Scientist: The target is a type II toxin-antitoxin system RelE/ParE family toxin from Paraburkholderia, possibly one domain of it: MVQMKCKLLILEEAQEDTKDLRRYILKSFGAETWKQTSAQLANTFGNIRQFPQSGYVPAELSDFGGLNFREALSGQNRVIYEVRDGTIYIHVVTDTRRDLRTLLQKRLLRSR

The starting binder is a nanobody, numbered sequentially along its chain: QVQLQESGGGLVQPGGSLRLSCAASGRTFSGYAMSWFRQAPGKEREFVATASQLEGLPFYADSVQGRFTVSRDNAKNTVYLQMNSLKPEDTAVYYCAIGRAITTSTDYDYWGQGTQVTVSS

Modelled complex:
């Protein structure tokens, strides 16, 4: 399979999400858990770059047709991304156990 | 003016190690991807590794996975490449590149002049 030369753009909010996640994991679970989490995230981003259409529509956004947002699971974390013109935009990196319906709707719709 | 300066290249025996550095100046790059590429004579420039803007979360080419470690220090505006278990096929000029997107293509905004790594068999 010829690999598409998709760009991966990490939006500022996703960068901040990852800083928060790292801080939380280091404090609560330690460096080995962060090493494992980092490896899982790296693998997830690799899969997104290779198969950008393989993610699911996030349940919190299912009522908003015409949006091209997708979700990939990475262990205990959700990665919310958008595919647009051969570029993959990373919008959210957050824990799967959080109910983020309102935040995701506001963050993703407001950035429009 | 933005400038990228690679250092740390040299001659090493197979199985050896080298650590490359690339110091950026002219602006801060904390929100950017910092990548390494390499080019052997007669070959196209190829992707090696990225220290991403996601807390340095790394991406590697398959050929270097497990042998190379990329990292960054945002306070020093510097990206590093620790190269272990070096092989003759790692011989190349190594370039650092900085851009907003992570890509294996050469579509990056800023490039260094390169540092030679030679692994003699």
């Amino acid at each position: 399979m010829v690999q598409m030369k998709c760009k991966l753009l990490i939006l500022e909010e996703a960068q901040e999400d990852t800083k928060d996640l790292r801080r939380y994991i280091l404090k609560s679970f330690g460096a080995e858990t962060w090493k494992q989490t980092s490896a899982q995230l790296a693998n997830t981003f690799g899969n997104i770059r290779q198969f950008p259409q393989s993610g699911y529509v996030p349940a919190e956004l299912s009522d908003f047709g015409g949006l091209n947002f997708r979700e990939a699971l990475s262990g205990q974390n959700r990665v919310i991304y958008e595919v647009r013109d051969g570029t993959i935009y990373i919008h959210v990196v957050t824990d799967t156990r959080r109910d983020l319906r309102t935040l995701l709707q506001k963050r993703l719709l407001r950035s429009r | 003016q933005v400038q990228l300066q690679e250092s740390g290249g040299g001659l090493v025996q197979p199985g050896g190690s080298l650590r490359l550095s690339c110091a950026a100046s002219g602006r801060t790059f904390s929100g950017y991807a910092m990548s390494w590429f390499r080019q052997a004579p007669g070959k196209e420039r190829e992707f090696v590794a990225t220290a991403s803007q996601l807390e340095g979360l790394p991406f590697y080419a398959d050929s270097v996975q497990g042998r190379f470690t990329v990292s960054r220090d945002n306070a020093k505006n510097t990206v590093y490449l620790q190269m272990n278990s070096l092989k003759p096929e790692d011989t190349a000029v190594y370039y650092c590149a900085i851009g907003r997107a992570i890509t294996t293509s050469t579509d990056y905004d800023y490039w260094g002049q390169g540092t030679q790594v030679t692994v003699s068999s």

Colleague: All structures and effects on binding here are computational predictions, not measurements.

Scientist: What does A101T/T106L do in the binder's CDR3?

Colleague: The calculation strongly disfavors it. A101 lay against target K7, while T106 had no consistent contact. The variant cannot be placed reliably, so its contacts offer no explanation, and the starting design stays.

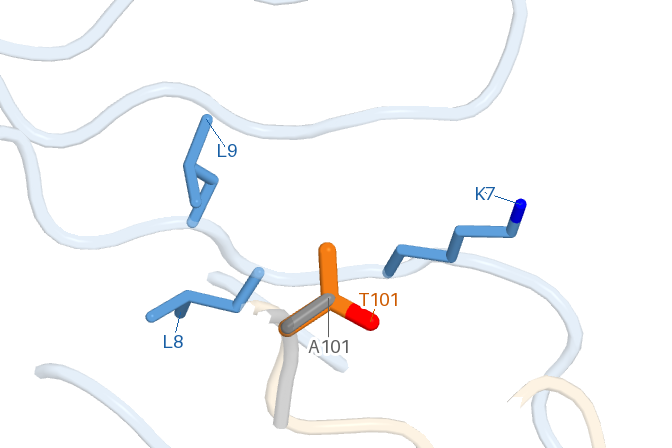
Binder substitution A101T near target K7, L8 and L9, with the old side chain gray, the new one orange and target residues blue. Here and below, any dashes link polar atoms that lie close in one sampled model; a bond that most other predictions lack is treated as absent in the text.

Scientist: And G31V in CDR1, combined with R100S/I102Q in CDR3?

Colleague: It underperforms badly in silico, with no dependable binding mode. G31 and R100 only grazed the target, but I102 rested against target L8 and shared a backbone hydrogen bond with it. Polar glutamine may suit that hydrophobic spot poorly, though any of the substitutions could be responsible.

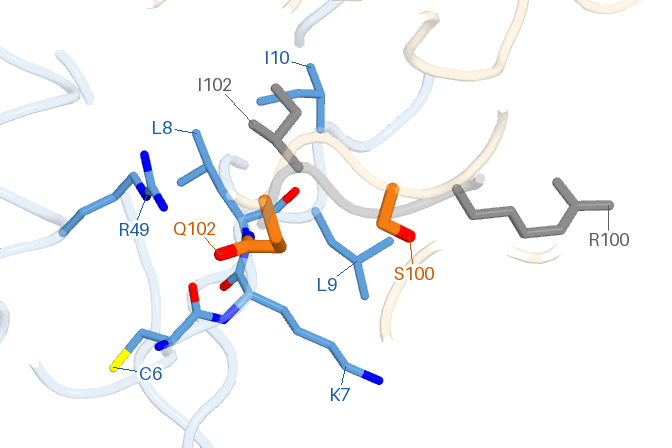
I102Q and R100S, overlaid on the earlier pose, near target K7, L8, L9 and R49.

Scientist: How about A101T/T104S?

Colleague: It is predicted to destabilize the complex greatly, and placement is again uncertain. Binder T104 only brushed target R49. Both designs containing A101T fare poorly, hinting that a branched side chain fits badly beside target K7, but neither isolates it.

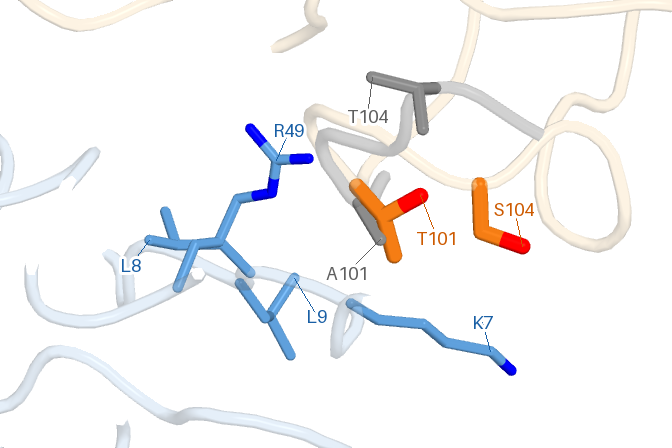
A101T and T104S near target K7, L8, L9 and R49.

Scientist: What about G31K with L54I in CDR2?

Colleague: The modelled interaction gets stronger, making this the working design. G31 skimmed target Q15, whereas K31 forms a salt bridge with target E12. I54 keeps leucine's contacts with target I10 and T18 but loses F45, and neighboring binder residues Q53 and E55 shed some packing. Either the charge pair or isoleucine's shape could account for the gain.

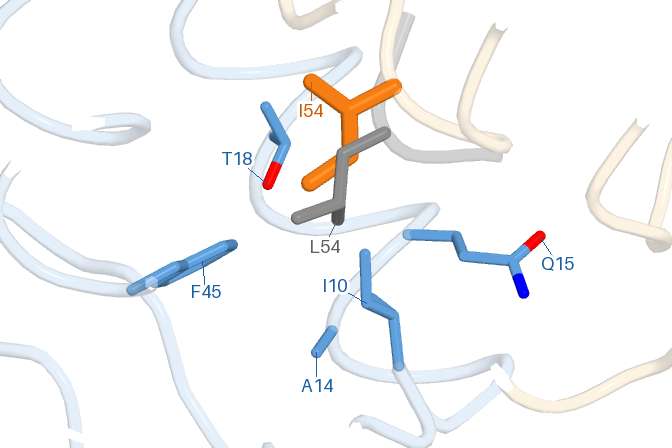
L54I beside target I10, Q15, T18 and F45.

Scientist: What happens with G56I/I102T?

Colleague: The modelled interaction gets much weaker, with no trustworthy arrangement. The backbone of binder G56 hydrogen-bonded to target S38, and isoleucine may not accommodate the same loop shape. Threonine at 102 also offers target L8 less hydrophobic surface. Both are plausible causes.

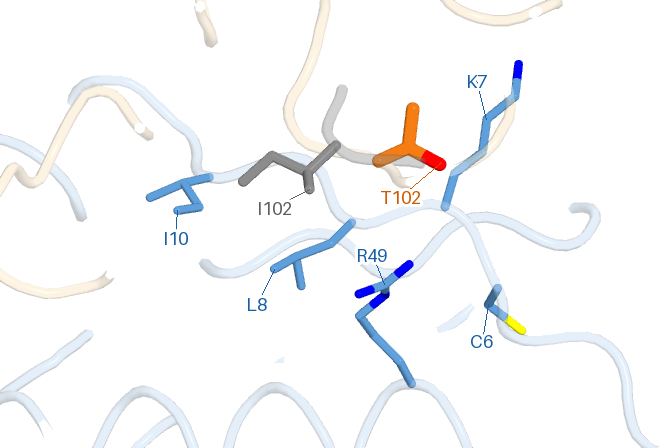
I102T, overlaid on the earlier pose, near target K7, L8, I10 and R49.

Scientist: And T104E alone?

Colleague: The calculation favors it, so it joins the working design. Threonine brushed target R49, and glutamate lies near both K5 and R49. The contacts are light here, but a negative charge between positive side chains suggests electrostatic attraction.

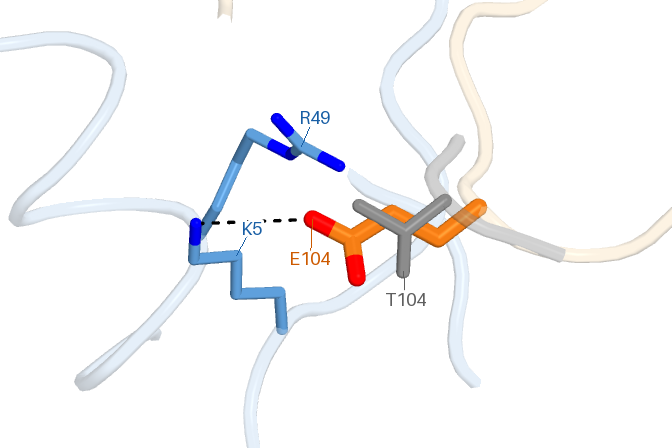
T104E near target K5 and R49.

Scientist: Does I54V change anything?

Colleague: It performs about the same in silico, so I54 stays. Valine still meets target I10 and T18 but misses F45, which isoleucine reaches in this comparison. That contact comes and goes between models and seems dispensable.

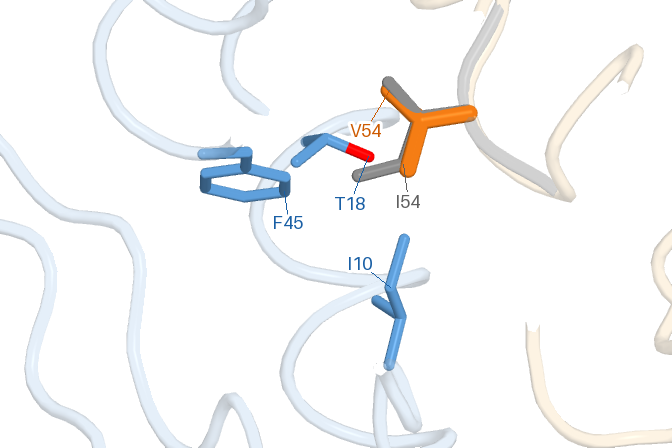
I54V beside target I10, T18 and F45.

Scientist: What about S52P/I54V/L57V, all in CDR2?

Colleague: The calculation heavily disfavors it and gives no reliable pose. Binder S52 grazed target I10, and L57 covered target L41, A42 and F45. Since I54V alone was tolerated, suspicion falls on proline constraining the backbone, the shorter side chain at 57, or the combination.

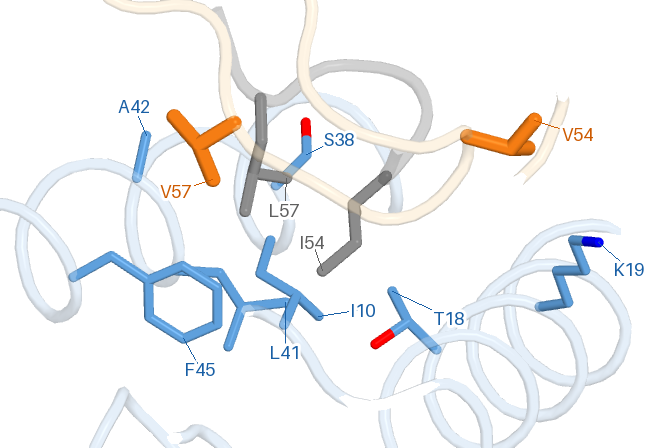
L57V and I54V, overlaid on the earlier pose, near target I10, T18, L41, A42 and F45.

Scientist: How does E55D/I102V fare?

Colleague: It underperforms the working design in silico. D55 keeps the salt bridge to target R22 but loses glutamate's packing against it. V102 retains both the backbone bond and the side-chain contact with target L8. Elsewhere, binder F59 leaves L8, and binder R100 loses a salt bridge to target E12. Shortening both side chains may loosen the fit.

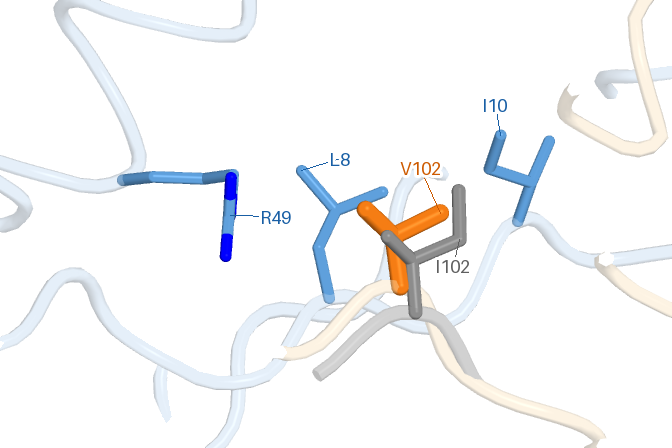
I102V beside target L8, I10 and R49.

Scientist: And K31G/L57I/P58T?

Colleague: It is predicted to stabilize the complex and becomes the working design. I57 keeps target L41, A42 and F45 and adds S38, while T58 grazes A42 where proline had no consistent contact. Binder F59 now reaches A42, and E55 gains a backbone hydrogen bond to target W34. CDR2 seems to sit better against this helix, though no single substitution can take the credit. Binder positions 31 and 100 both lose their salt bridges to target E12, so those appear unnecessary.

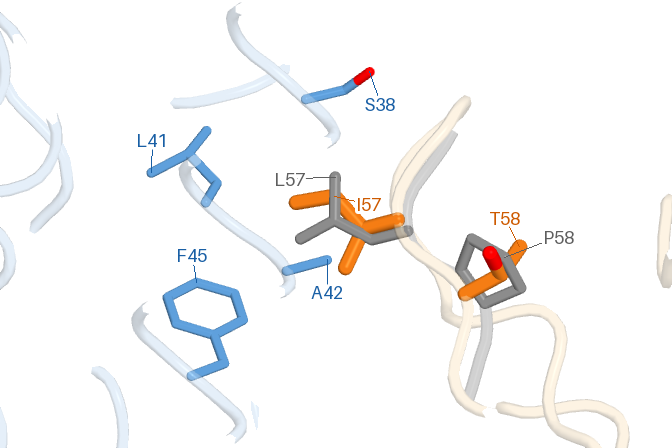
L57I and P58T beside target S38, L41, A42 and F45.

Scientist: What does S52F/F59Y/I102L do?

Colleague: The modelled interaction is essentially unchanged, and the working design stands. F52 nestles against target L8, I10 and F45, where serine only skimmed I10. Y59 trades packing against L8, A42 and F45 for hydrogen bonds to target K5 and R49. L102 keeps the backbone bond to L8, but its side chain shifts to R49, and binder E104 switches its salt bridge from K5 to R49. Gains and losses may cancel.

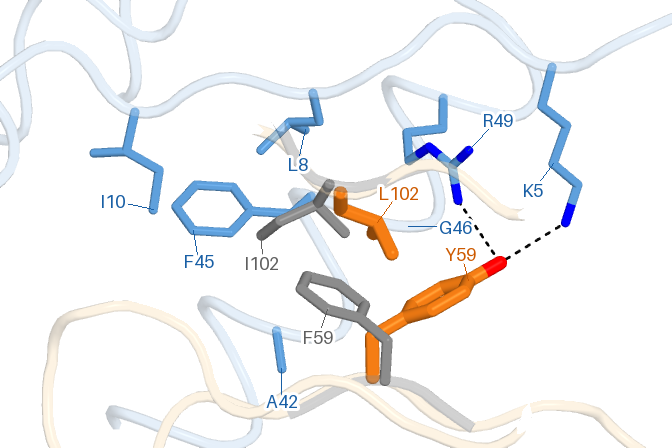
I102L and F59Y near target K5, L8, F45 and R49.

Scientist: And R100K?

Colleague: The calculation is indifferent, so arginine stays. It only brushed target L8 and L9, and lysine makes no lasting contact. This swap preserves the charge at a seemingly peripheral position.

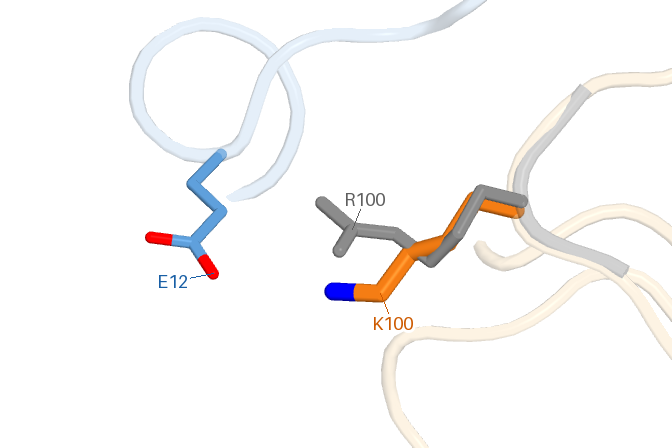
R100K shown with target E12.

Scientist: What about A101H/I102T?

Colleague: It is predicted to destabilize the complex severely. H101 lies against target K7 and L9, where alanine only grazed K7 and L8. T102 keeps the backbone bond and adds a hydrogen bond to L8's backbone, but loses the hydrophobic contact, as does binder F59. Extra hydrogen bonding may not replace nonpolar cover on L8, or histidine may crowd the strand.

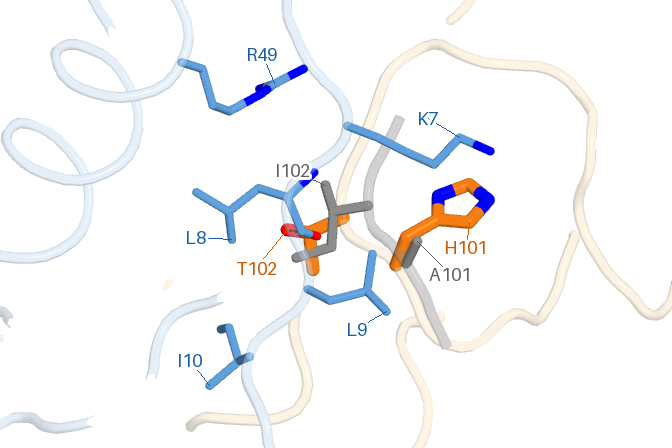
I102T and A101H beside target K7, L8, L9 and I10.

Scientist: What does S52F do by itself?

Colleague: It comes out level in silico and is not kept. The ring again meets target L8, I10 and F45, but binder I54 loses I10 and binder F59 loses L8. Despite new contacts nearby, including some with target Q15, it seems mostly to take over surface that was already covered.

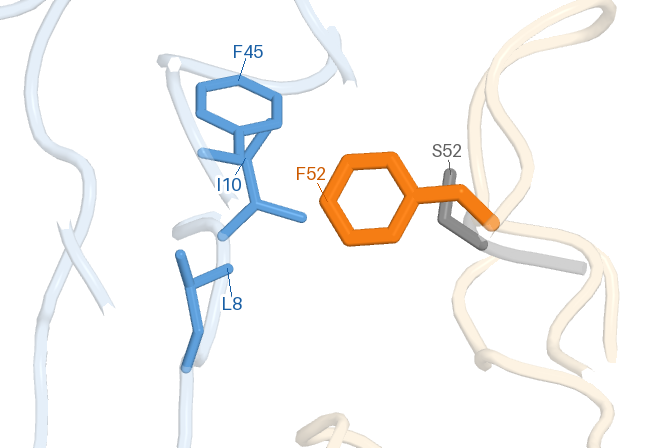
S52F beside target L8, I10 and F45.

Scientist: How about G31R/I54L/I57L?

Colleague: The modelled interaction gets weaker. R31 hydrogen-bonds to target Q15 and pairs with E16, but sits near the like-charged K19. L54 adds target Q15 and F45, while L57 loses S38. The links from binder E55 to target W34 and from binder F59 to target A42 also vanish. Charge repulsion or a poorer CDR2 fit could outweigh the added contacts.

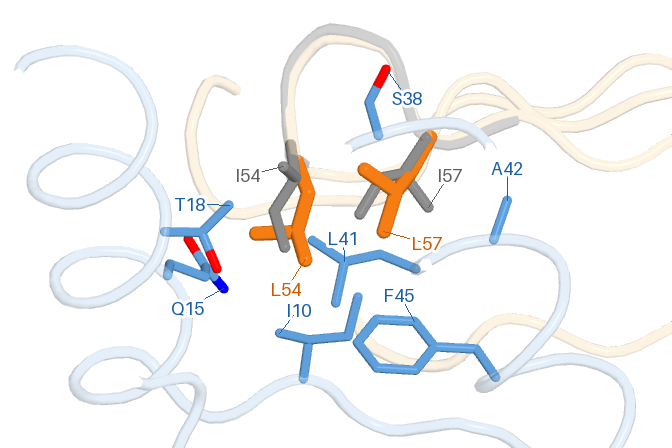
I57L and I54L near target I10, Q15, T18, S38, A42 and F45.

Scientist: And I57V/F59V?

Colleague: Predicted stability hardly changes, so the working design stays. V57 keeps target S38, A42 and F45 but loses L41. V59 gives up the ring's packing and merely brushes target R49, while binder I102 loses side-chain contact with L8. Binder I54 regains F45 and E104 pairs with R49, but the contacts don't readily explain why so much lost packing is tolerated.

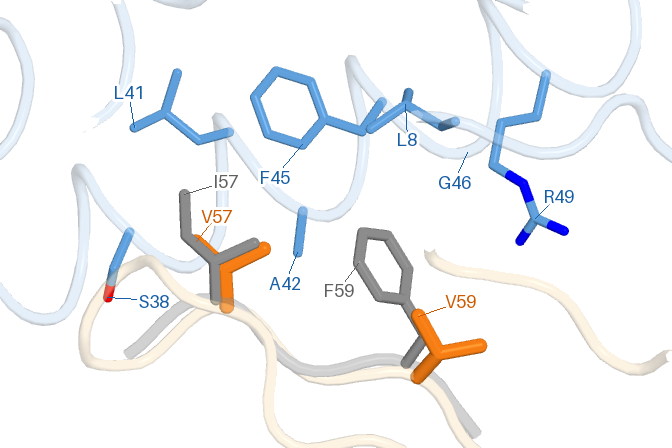
I57V and F59V near target L8, S38, L41, A42, F45 and R49.

Scientist: Which design is best overall?

Colleague: The one carrying L54I/L57I/P58T/T104E, with position 31 back at glycine. It far outperforms the start in silico, and its interface is predicted with confidence: QVQLQESGGGLVQPGGSLRLSCAASGRTFSGYAMSWFRQAPGKEREFVATASQIEGITFYADSVQGRFTVSRDNAKNTVYLQMNSLKPEDTAVYYCAIGRAITESTDYDYWGQGTQVTVSS

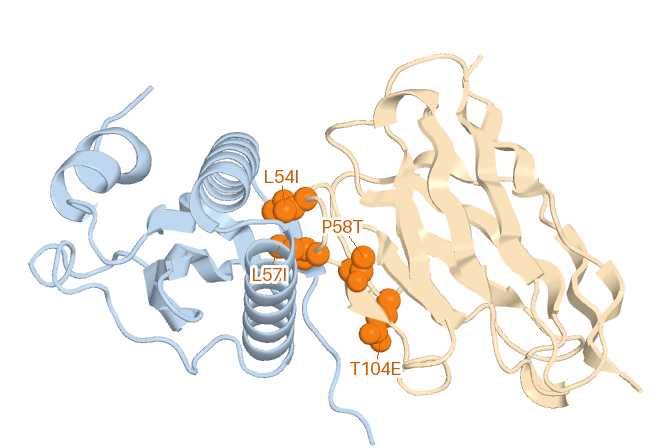
The final complex, with the target pale blue, the binder pale orange and side chains that differ from the start as orange spheres.

Scientist: What does this target want from a binder?

Colleague: The predictions favor hydrophobic CDR2 side chains against its nonpolar surface: isoleucine or valine at binder 54 for target I10 and T18, and isoleucine at 57, alongside T58, for target S38, L41, A42 and F45. Binder F59 covers target L8, A42 and F45, though it is replaceable in some combinations. Binder Q53 meets target Q15, and E55 engages target R22 and W34.

In CDR3, they favor a small residue at 101 and isoleucine or perhaps leucine at 102, whose backbone bonds to target L8. Binder T103 rests against target K7. Acidic side chains suit this positive region, with binder D107 pairing with K7 and E104 with K5 or R49. T104E is the only gain traced to a single substitution.

The calculations argue against polar residues at 102, larger ones at 101, proline at 52 and replacing G56, although each appeared only alongside other substitutions. Extra contacts, such as those from an aromatic ring at 52, do not by themselves improve predicted binding.